Antibody Fv design against a Bacillales immunity protein

The target was Immunity protein 50 from Bacillales, or possibly one domain of it. The site lay across several beta strands and their neighbouring loops, mixing hydrophobic, small polar and charged side chains. All structures and binding outcomes here were computed, and none was measured in an assay.

Target sequence: MFIQFDEYELLKLFESEPVTIGEKEAGVFIYSKTDSFGFKLVMTFSIYEKECSLSLNHHSYETPIFDVKLKDVERISCNYKQLKIQRNNSEKCIEAIFKPNFSLNILNL

Starting design: VH: EVQLVESGGGLVQPGGSLRLSCAASGFSSRFTLLNWVRQAPGKGLEWVSYIFIAIRYKYYADSVKGRFTISRDNAKNSLYLQMNSLRAEDTAVYYCAREYIDLFTDDGGYYIDYWGQGTLVTVSS VL: DIVMTQSPLSLPVTPGEPASISCRSSQSLLIRSGNYGLDWYLQKPGQSPQLLIYLASKRDSGVPDRFSGSGSGTDFTLKISRVEAEDVGVYYCMQNLKGYTFGQGTRLEIK

Predicted starting complex, target first:
Amino acid sequence: MFIQFDEYELLKLFESEPVTIGEKEAGVFIYSKTDSFGFKLVMTFSIYEKECSLSLNHHSYETPIFDVKLKDVERISCNYKQLKIQRNNSEKCIEAIFKPNFSLNILNL
Amino acid sequence: EVQLVESGGGLVQPGGSLRLSCAASGFSSRFTLLNWVRQAPGKGLEWVSYIFIAIRYKYYADSVKGRFTISRDNAKNSLYLQMNSLRAEDTAVYYCAREYIDLFTDDGGYYIDYWGQGTLVTVSS
Amino acid sequence: DIVMTQSPLSLPVTPGEPASISCRSSQSLLIRSGNYGLDWYLQKPGQSPQLLIYLASKRDSGVPDRFSGSGSGTDFTLKISRVEAEDVGVYYCMQNLKGYTFGQGTRLEIK
């Protein structure tokens, strides 16, 4: 089993191609986007390991402002302003909002 | 200032085992691959393996698959290479190398920008 | 595996003169950003390798501008506009698309 996601929808939300680690078939992707304040949201996932991390970064900090690691990820989905990361217990997810600025809803973990 | 210091090299007989260590410091980015690269005496460079820090992913050269295991101790900031079933052709200087992933430019590139001093592994009867 | 072939393997150069090293890959090194996954390293005598050029043409921080990289597809070149004594060593190209593979190395020596 592997993480379900749509490359086209992620490209529309992140507005950039992902960085891949190894061959594309290895299924390890890094998507990132920088907001107008210089904060960079980075989503890293392995479709076969079913792991996803989400971090918020800024060049002024040596470490991420936050760094959330999720296991047992089933689906990564999005629309034009929002990213959802869903685990096997489908009622709980992490939500990242891209507009107007980055914000994160982690209460449903 | 990135620093990478390898240790654990030595003389071992064919079929033996050896564990290399790399103490890594001076970088905080999670978007890093840690590599082992080797160089047989008088020969060129040969990539061996890398491990991704941010998420569980490892990759190996075909010549070492099934014999070598790369691992990392996050608490100690240490990289390891467990080498089993060693052969004469594994004789080399083994380098630990940091590979940076640049997420702040549109170039989309990553590259090995720091190398350790190397540690010598000799496999002979 | 992507095979990397360098030429020449030995390059004696008079100080102050230009040098050129060729690297050919068995398949295209184009990445999705439109750059090429081709890096150049220098290993000076008795030292570890050091990065010179990444993405075929970009100089690493602190690398003198007499070093330049170019090329596309499968054919890449490292040029040194004026060789200095400190440039002695073995130059390697490396692809980073599919596993990593190095060229055989080019030994640059002063005549």

Numbering runs sequentially along each chain, without an antibody scheme. Binder residues are marked VH or VL, and unmarked residues belong to the target.

Round 1 tested VH I53V in CDR-H2, where isoleucine only grazed Lys69. Predicted binding was unchanged, and the starting sequence remained the working design. Valine made no lasting contact, so the missing methyl group probably mattered little.

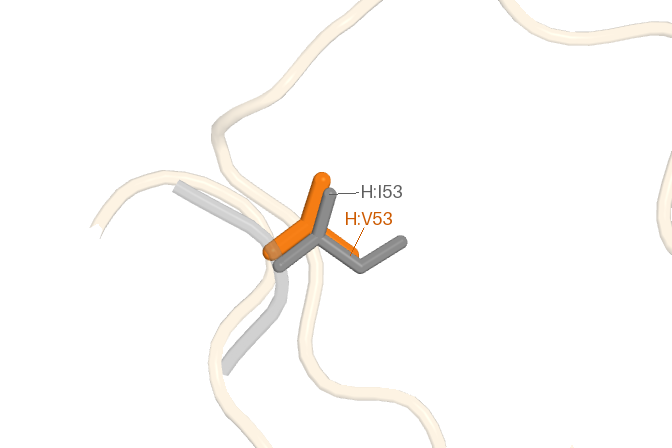
VH I53V, with no target residue near enough to draw; close-ups show old side chains in gray, new ones in orange and target residues in blue. Dashes in these pictures mark polar contacts in a single prediction; the description keeps to bonds found in a majority of the models.

Round 2 introduced VH G108D at a CDR-H3 glycine that had no stable target contact. Predicted affinity held level. Aspartate also found no partner, suggesting that its charge stayed clear of the interface.

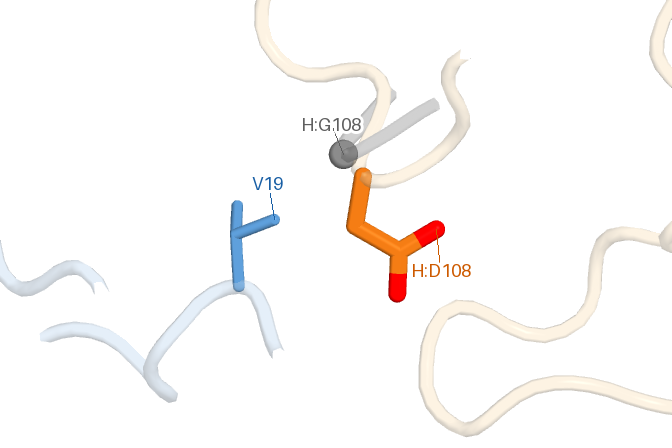
VH G108D with target Val19.

In round 3, VH R56E reversed the charge of a CDR-H2 arginine that packed against Glu49 and Glu51, formed salt bridges with both, and hydrogen-bonded to Glu51 through its backbone. The prediction hardly moved. Glutamate only brushed Glu51 and Lys69, while VL Arg32 gained a salt bridge to Glu17. The arginine's bridges may have been worth little, as is common near solvent.

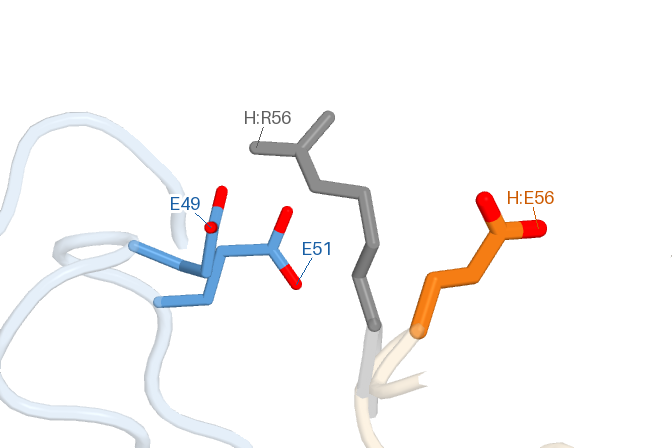
VH R56E with target Glu49 and Glu51.

Round 4 made VH L33T in CDR-H1, where leucine lay just within reach of Ile21. The result was a large predicted loss, and no reliable complex could be modelled. So light a contact did not explain this; the leucine may have supported the surrounding loops in a way that smaller, polar threonine could not.

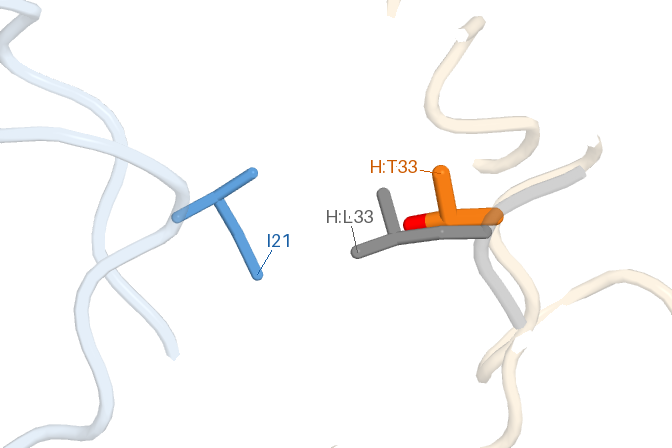
VH L33T with target Ile21.

Round 5 combined VH R30E + I55L. The CDR-H1 arginine formed a salt bridge with Asp67 but sat near the like-charged Lys69, and the CDR-H2 isoleucine rested on Thr44, Phe45, Ser46, Glu51 and Cys52. The pair came out level in the prediction. Leucine kept the same partners, as might be expected of an isomer. Glutamate lay against Ser55 and near Asp67, exchanging one like-charged neighbour for another.

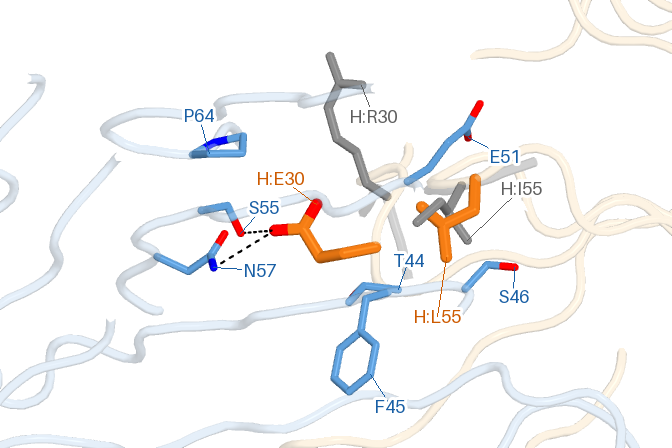
VH R30E + I55L with target Thr44, Phe45, Ser46, Glu51 and Ser55.

Round 6 replaced both arginines, with their bridges to Asp67, Glu49 and Glu51, through VH R30G + R56D. Predicted binding stayed about the same. Glycine made no persistent contact, and aspartate kept the backbone hydrogen bond to Glu51 despite their shared charge. The bridge from VL Arg32 to Glu17 reappeared. Both arginines seemed dispensable, though other contacts may have compensated.

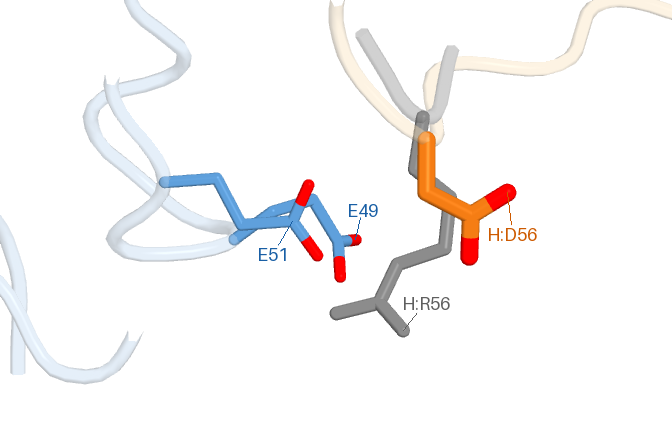
VH R56D with target Glu49 and Glu51.

VH F31S, in round 7, removed a CDR-H1 ring that packed against Val42. There was no appreciable change in predicted affinity. Serine scarcely reached the valine, which suggested that this ring had contributed little.

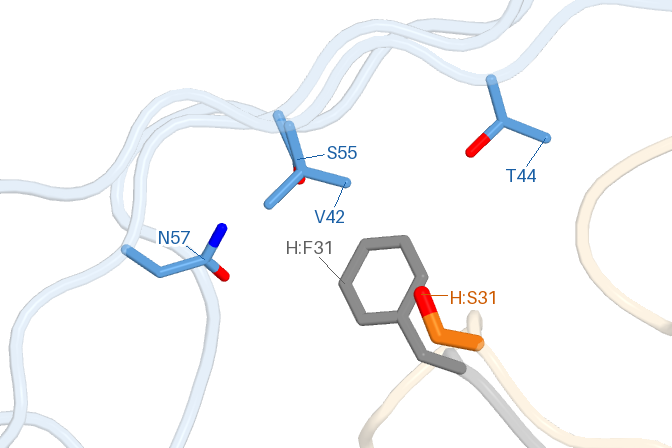
VH F31S with target Val42, Thr44, Ser55 and Asn57.

Round 8 paired VH R30N + F52R, changing the partner of Asp67 and a CDR-H2 phenylalanine seated among Ile21, Val28, Ile30 and Thr44. Predicted affinity decreased sharply, leaving no trustworthy bound structure. Placing a charge in that largely hydrophobic patch was the likelier cause, since other replacements at VH 30 had been tolerated, but neither substitution was tested alone.

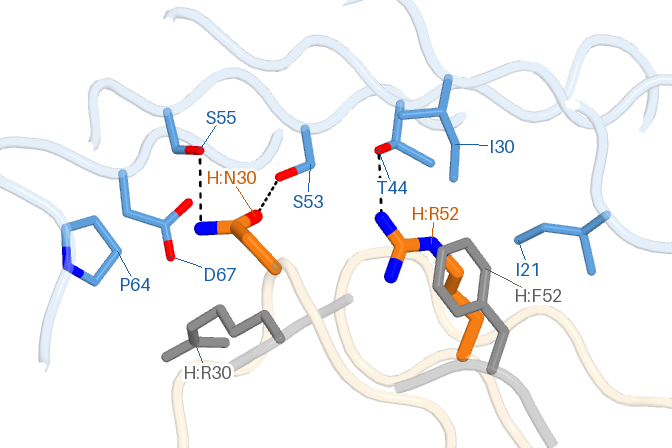
VH R30N + F52R with target Ile21, Ile30, Thr44 and Asp67.

Round 9 tried VH I55L + Y57F in CDR-H2, where isoleucine covered Thr44 to Ser46, Glu51 and Cys52, and tyrosine covered Ile21, Ala26 and Val28. The prediction showed neither gain nor loss. Leucine kept all its partners except Cys52, and phenylalanine kept the tyrosine's, implying that the hydroxyl was unnecessary.

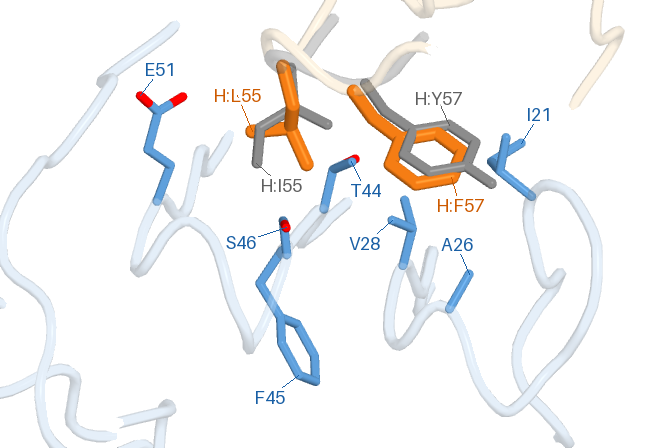
VH I55L + Y57F with target Ile21, Ala26, Val28, Thr44, Phe45 and Ser46.

In round 10, VH Y59K replaced a CDR-H2 tyrosine with no consistent target contact. Predicted binding was essentially unaltered. Lysine formed no lasting bridge to nearby Glu23, and VL Lys98 lost its packing there, so the added charge apparently went unused.

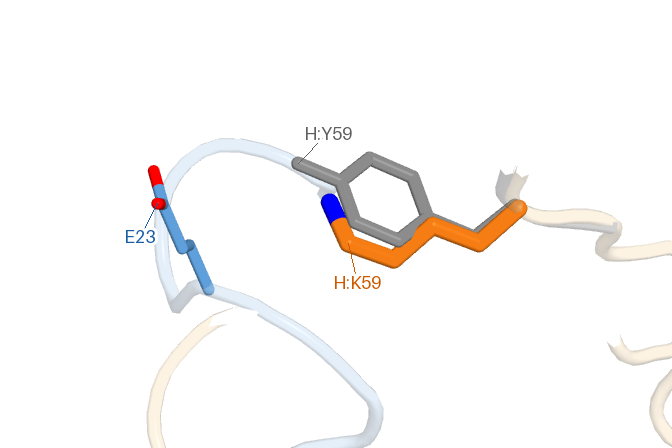
VH Y59K with target Glu23.

Round 11 changed CDR-H3 with VH L103Y + Y110E. Leucine packed against Ile30, Lys40 and Val42 and made a backbone hydrogen bond to Lys40; tyrosine lay on Val19 and hydrogen-bonded to the Thr20 backbone. This design came out far behind in the prediction, without a dependable binding pose. A bulky ring may have crowded the leucine's place, glutamate may have suited Val19 poorly, or both.

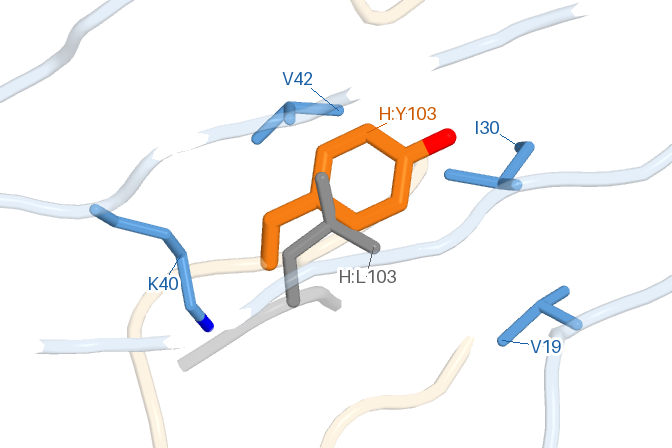
VH L103Y with target Val19, Ile30, Lys40 and Val42.

Round 12 examined VH Y50Q, at a CDR-H2 tyrosine that skimmed Ile21 and Gly22. Predicted affinity was similar. Glutamine lost even those contacts, which were presumably marginal.

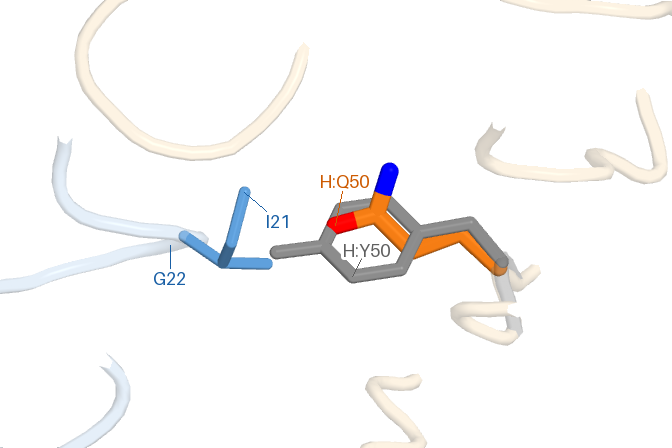
VH Y50Q with target Ile21 and Gly22.

Round 13 added a hydroxyl, through VH F104Y, to the CDR-H3 ring lying against Lys40. The two designs were about even in the prediction. Tyrosine packed on the same lysine, and its hydroxyl found no evident partner.

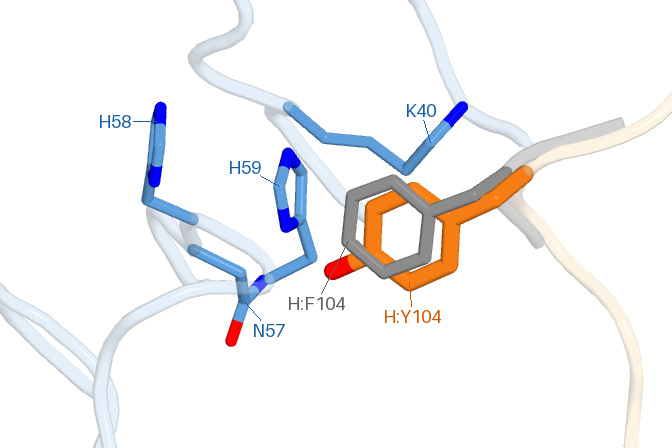
VH F104Y with target Lys40, Asn57, His58 and His59.

Round 14 returned to the arginine bridging Glu49 and Glu51, with VH R56T. This gave a predicted gain and became the working design. Threonine packed on Glu49, kept the backbone hydrogen bond to Glu51 and added another through its side chain. That short, neutral donor plausibly explained the advantage, as neither glutamate nor aspartate could offer one. VL Arg32 also bridged to Glu17, but had done so in rounds 3 and 6 without a predicted benefit.

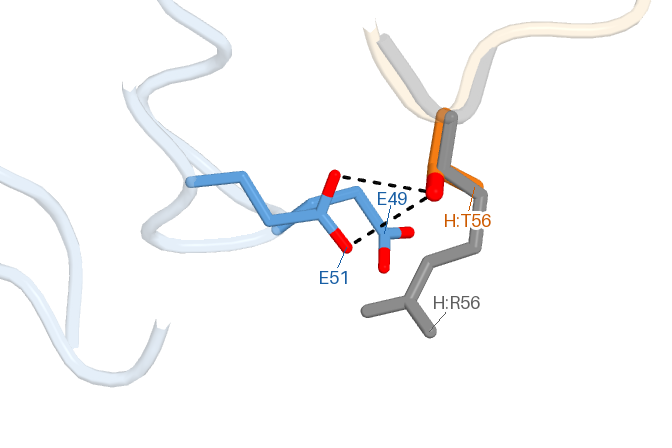
VH R56T with target Glu49 and Glu51.

In round 15, VH F104W enlarged the ring that touched Lys40. Predicted affinity increased, and the substitution was carried forward alongside VH R56T. Tryptophan retained Lys40 and reached Asn57, His58 and His59. Its broader face probably covered this surface more fully than phenylalanine or tyrosine did.

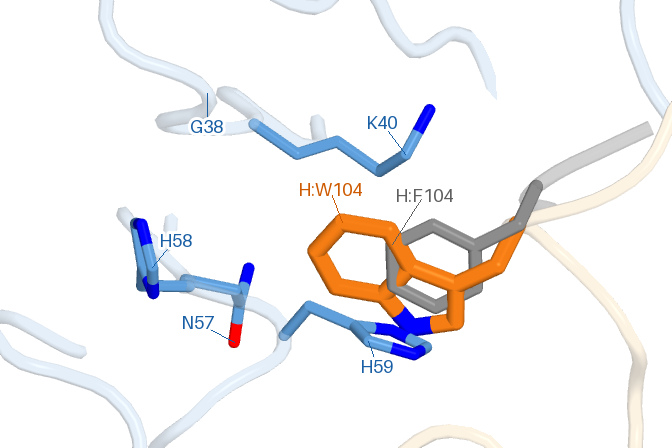
VH F104W with target Lys40, Asn57, His58 and His59.

Round 16 applied VH S28D + Y57W. The CDR-H1 serine hydrogen-bonded to the Glu62 backbone and touched Thr63, while the tyrosine sat on Ile21, Ala26 and Val28. Predicted binding was reduced, and the pair was dropped. Aspartate lost the hydrogen bond, tryptophan exchanged Ile21 for Glu49, and VH Thr56 and VH Trp104 both lost some packing. An acid beside Glu62 or an oversized ring could have been responsible.

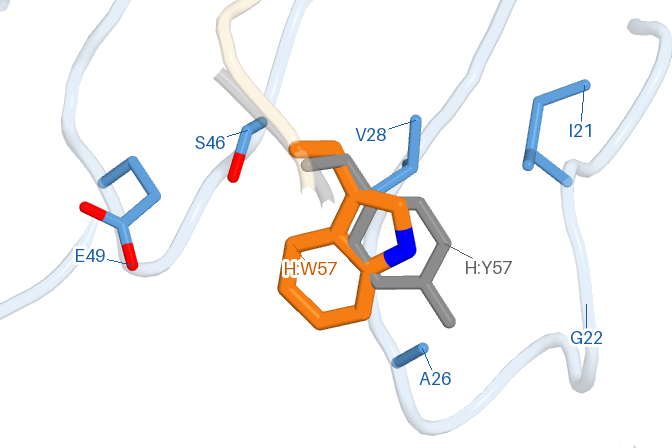
VH Y57W with target Ile21, Ala26, Val28 and Glu49.

Round 17 joined VH A54L + VL S33R. The CDR-H2 alanine packed on Thr44, and the CDR-L1 serine had no regular target contact. The pair came out ahead in the prediction and was kept. Leucine reached both Thr44 and Ser53, and the starting design's backbone hydrogen bond to Lys69 returned. Arginine only grazed Glu17, while VH Leu33 settled against Ile21. Fuller packing by the new leucine was a plausible reason, though the two effects were not separated.

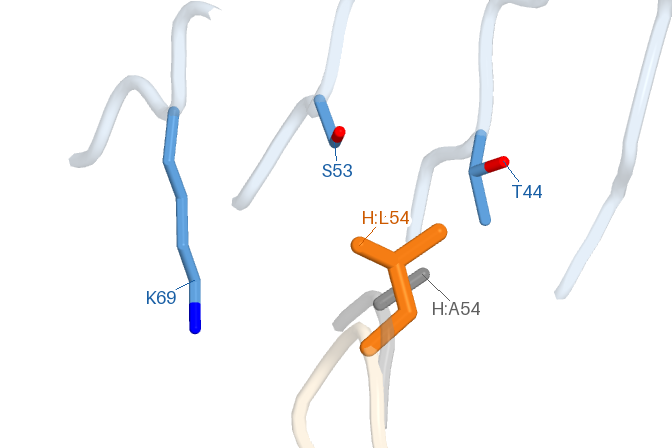
VH A54L with target Thr44, Ser53 and Lys69.

The best design overall carried VH A54L + R56T + F104W and VL S33R. It was expected to bind far better than the start, and its interface was modelled with confidence. In that model VH Trp104 kept only its Lys40 contact, leaving its reach toward Asn57 and the histidines uncertain.

Final design: VH: EVQLVESGGGLVQPGGSLRLSCAASGFSSRFTLLNWVRQAPGKGLEWVSYIFILITYKYYADSVKGRFTISRDNAKNSLYLQMNSLRAEDTAVYYCAREYIDLWTDDGGYYIDYWGQGTLVTVSS VL: DIVMTQSPLSLPVTPGEPASISCRSSQSLLIRRGNYGLDWYLQKPGQSPQLLIYLASKRDSGVPDRFSGSGSGTDFTLKISRVEAEDVGVYYCMQNLKGYTFGQGTRLEIK

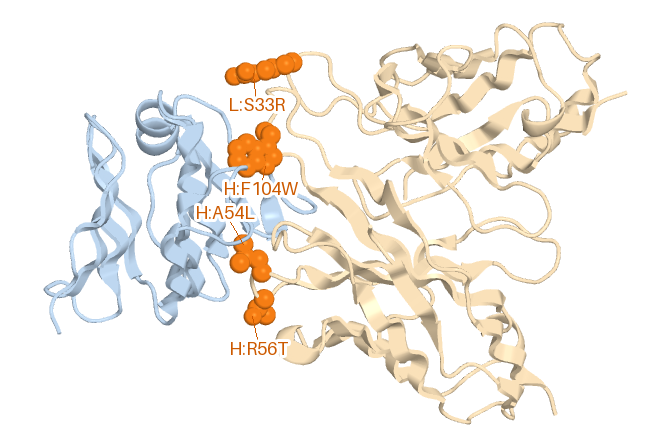
The final complex, with the target in pale blue, the binder in pale orange and the changed side chains as orange spheres.

Overall, the predictions favored hydrophobic coverage of Val19, Ile21, Val28, Ile30 and Val42, supplied mainly by VH Phe52, Tyr57, Ile101, Leu103 and Tyr110, with leucine retained at VH 33. They favored a short hydroxyl side chain at VH 56 beside Glu51, tryptophan at VH 104 against Lys40, and probably leucine at VH 54 over Thr44 and Ser53. Isoleucine or leucine suited VH 55, and tyrosine or phenylalanine suited VH 57. The arginine salt bridges from VH appeared expendable. The changes to avoid were threonine at VH 33 and, on evidence from pairs only, charge at VH 52 or 110, larger side chains at VH 57 or 103, and an acid at VH 28.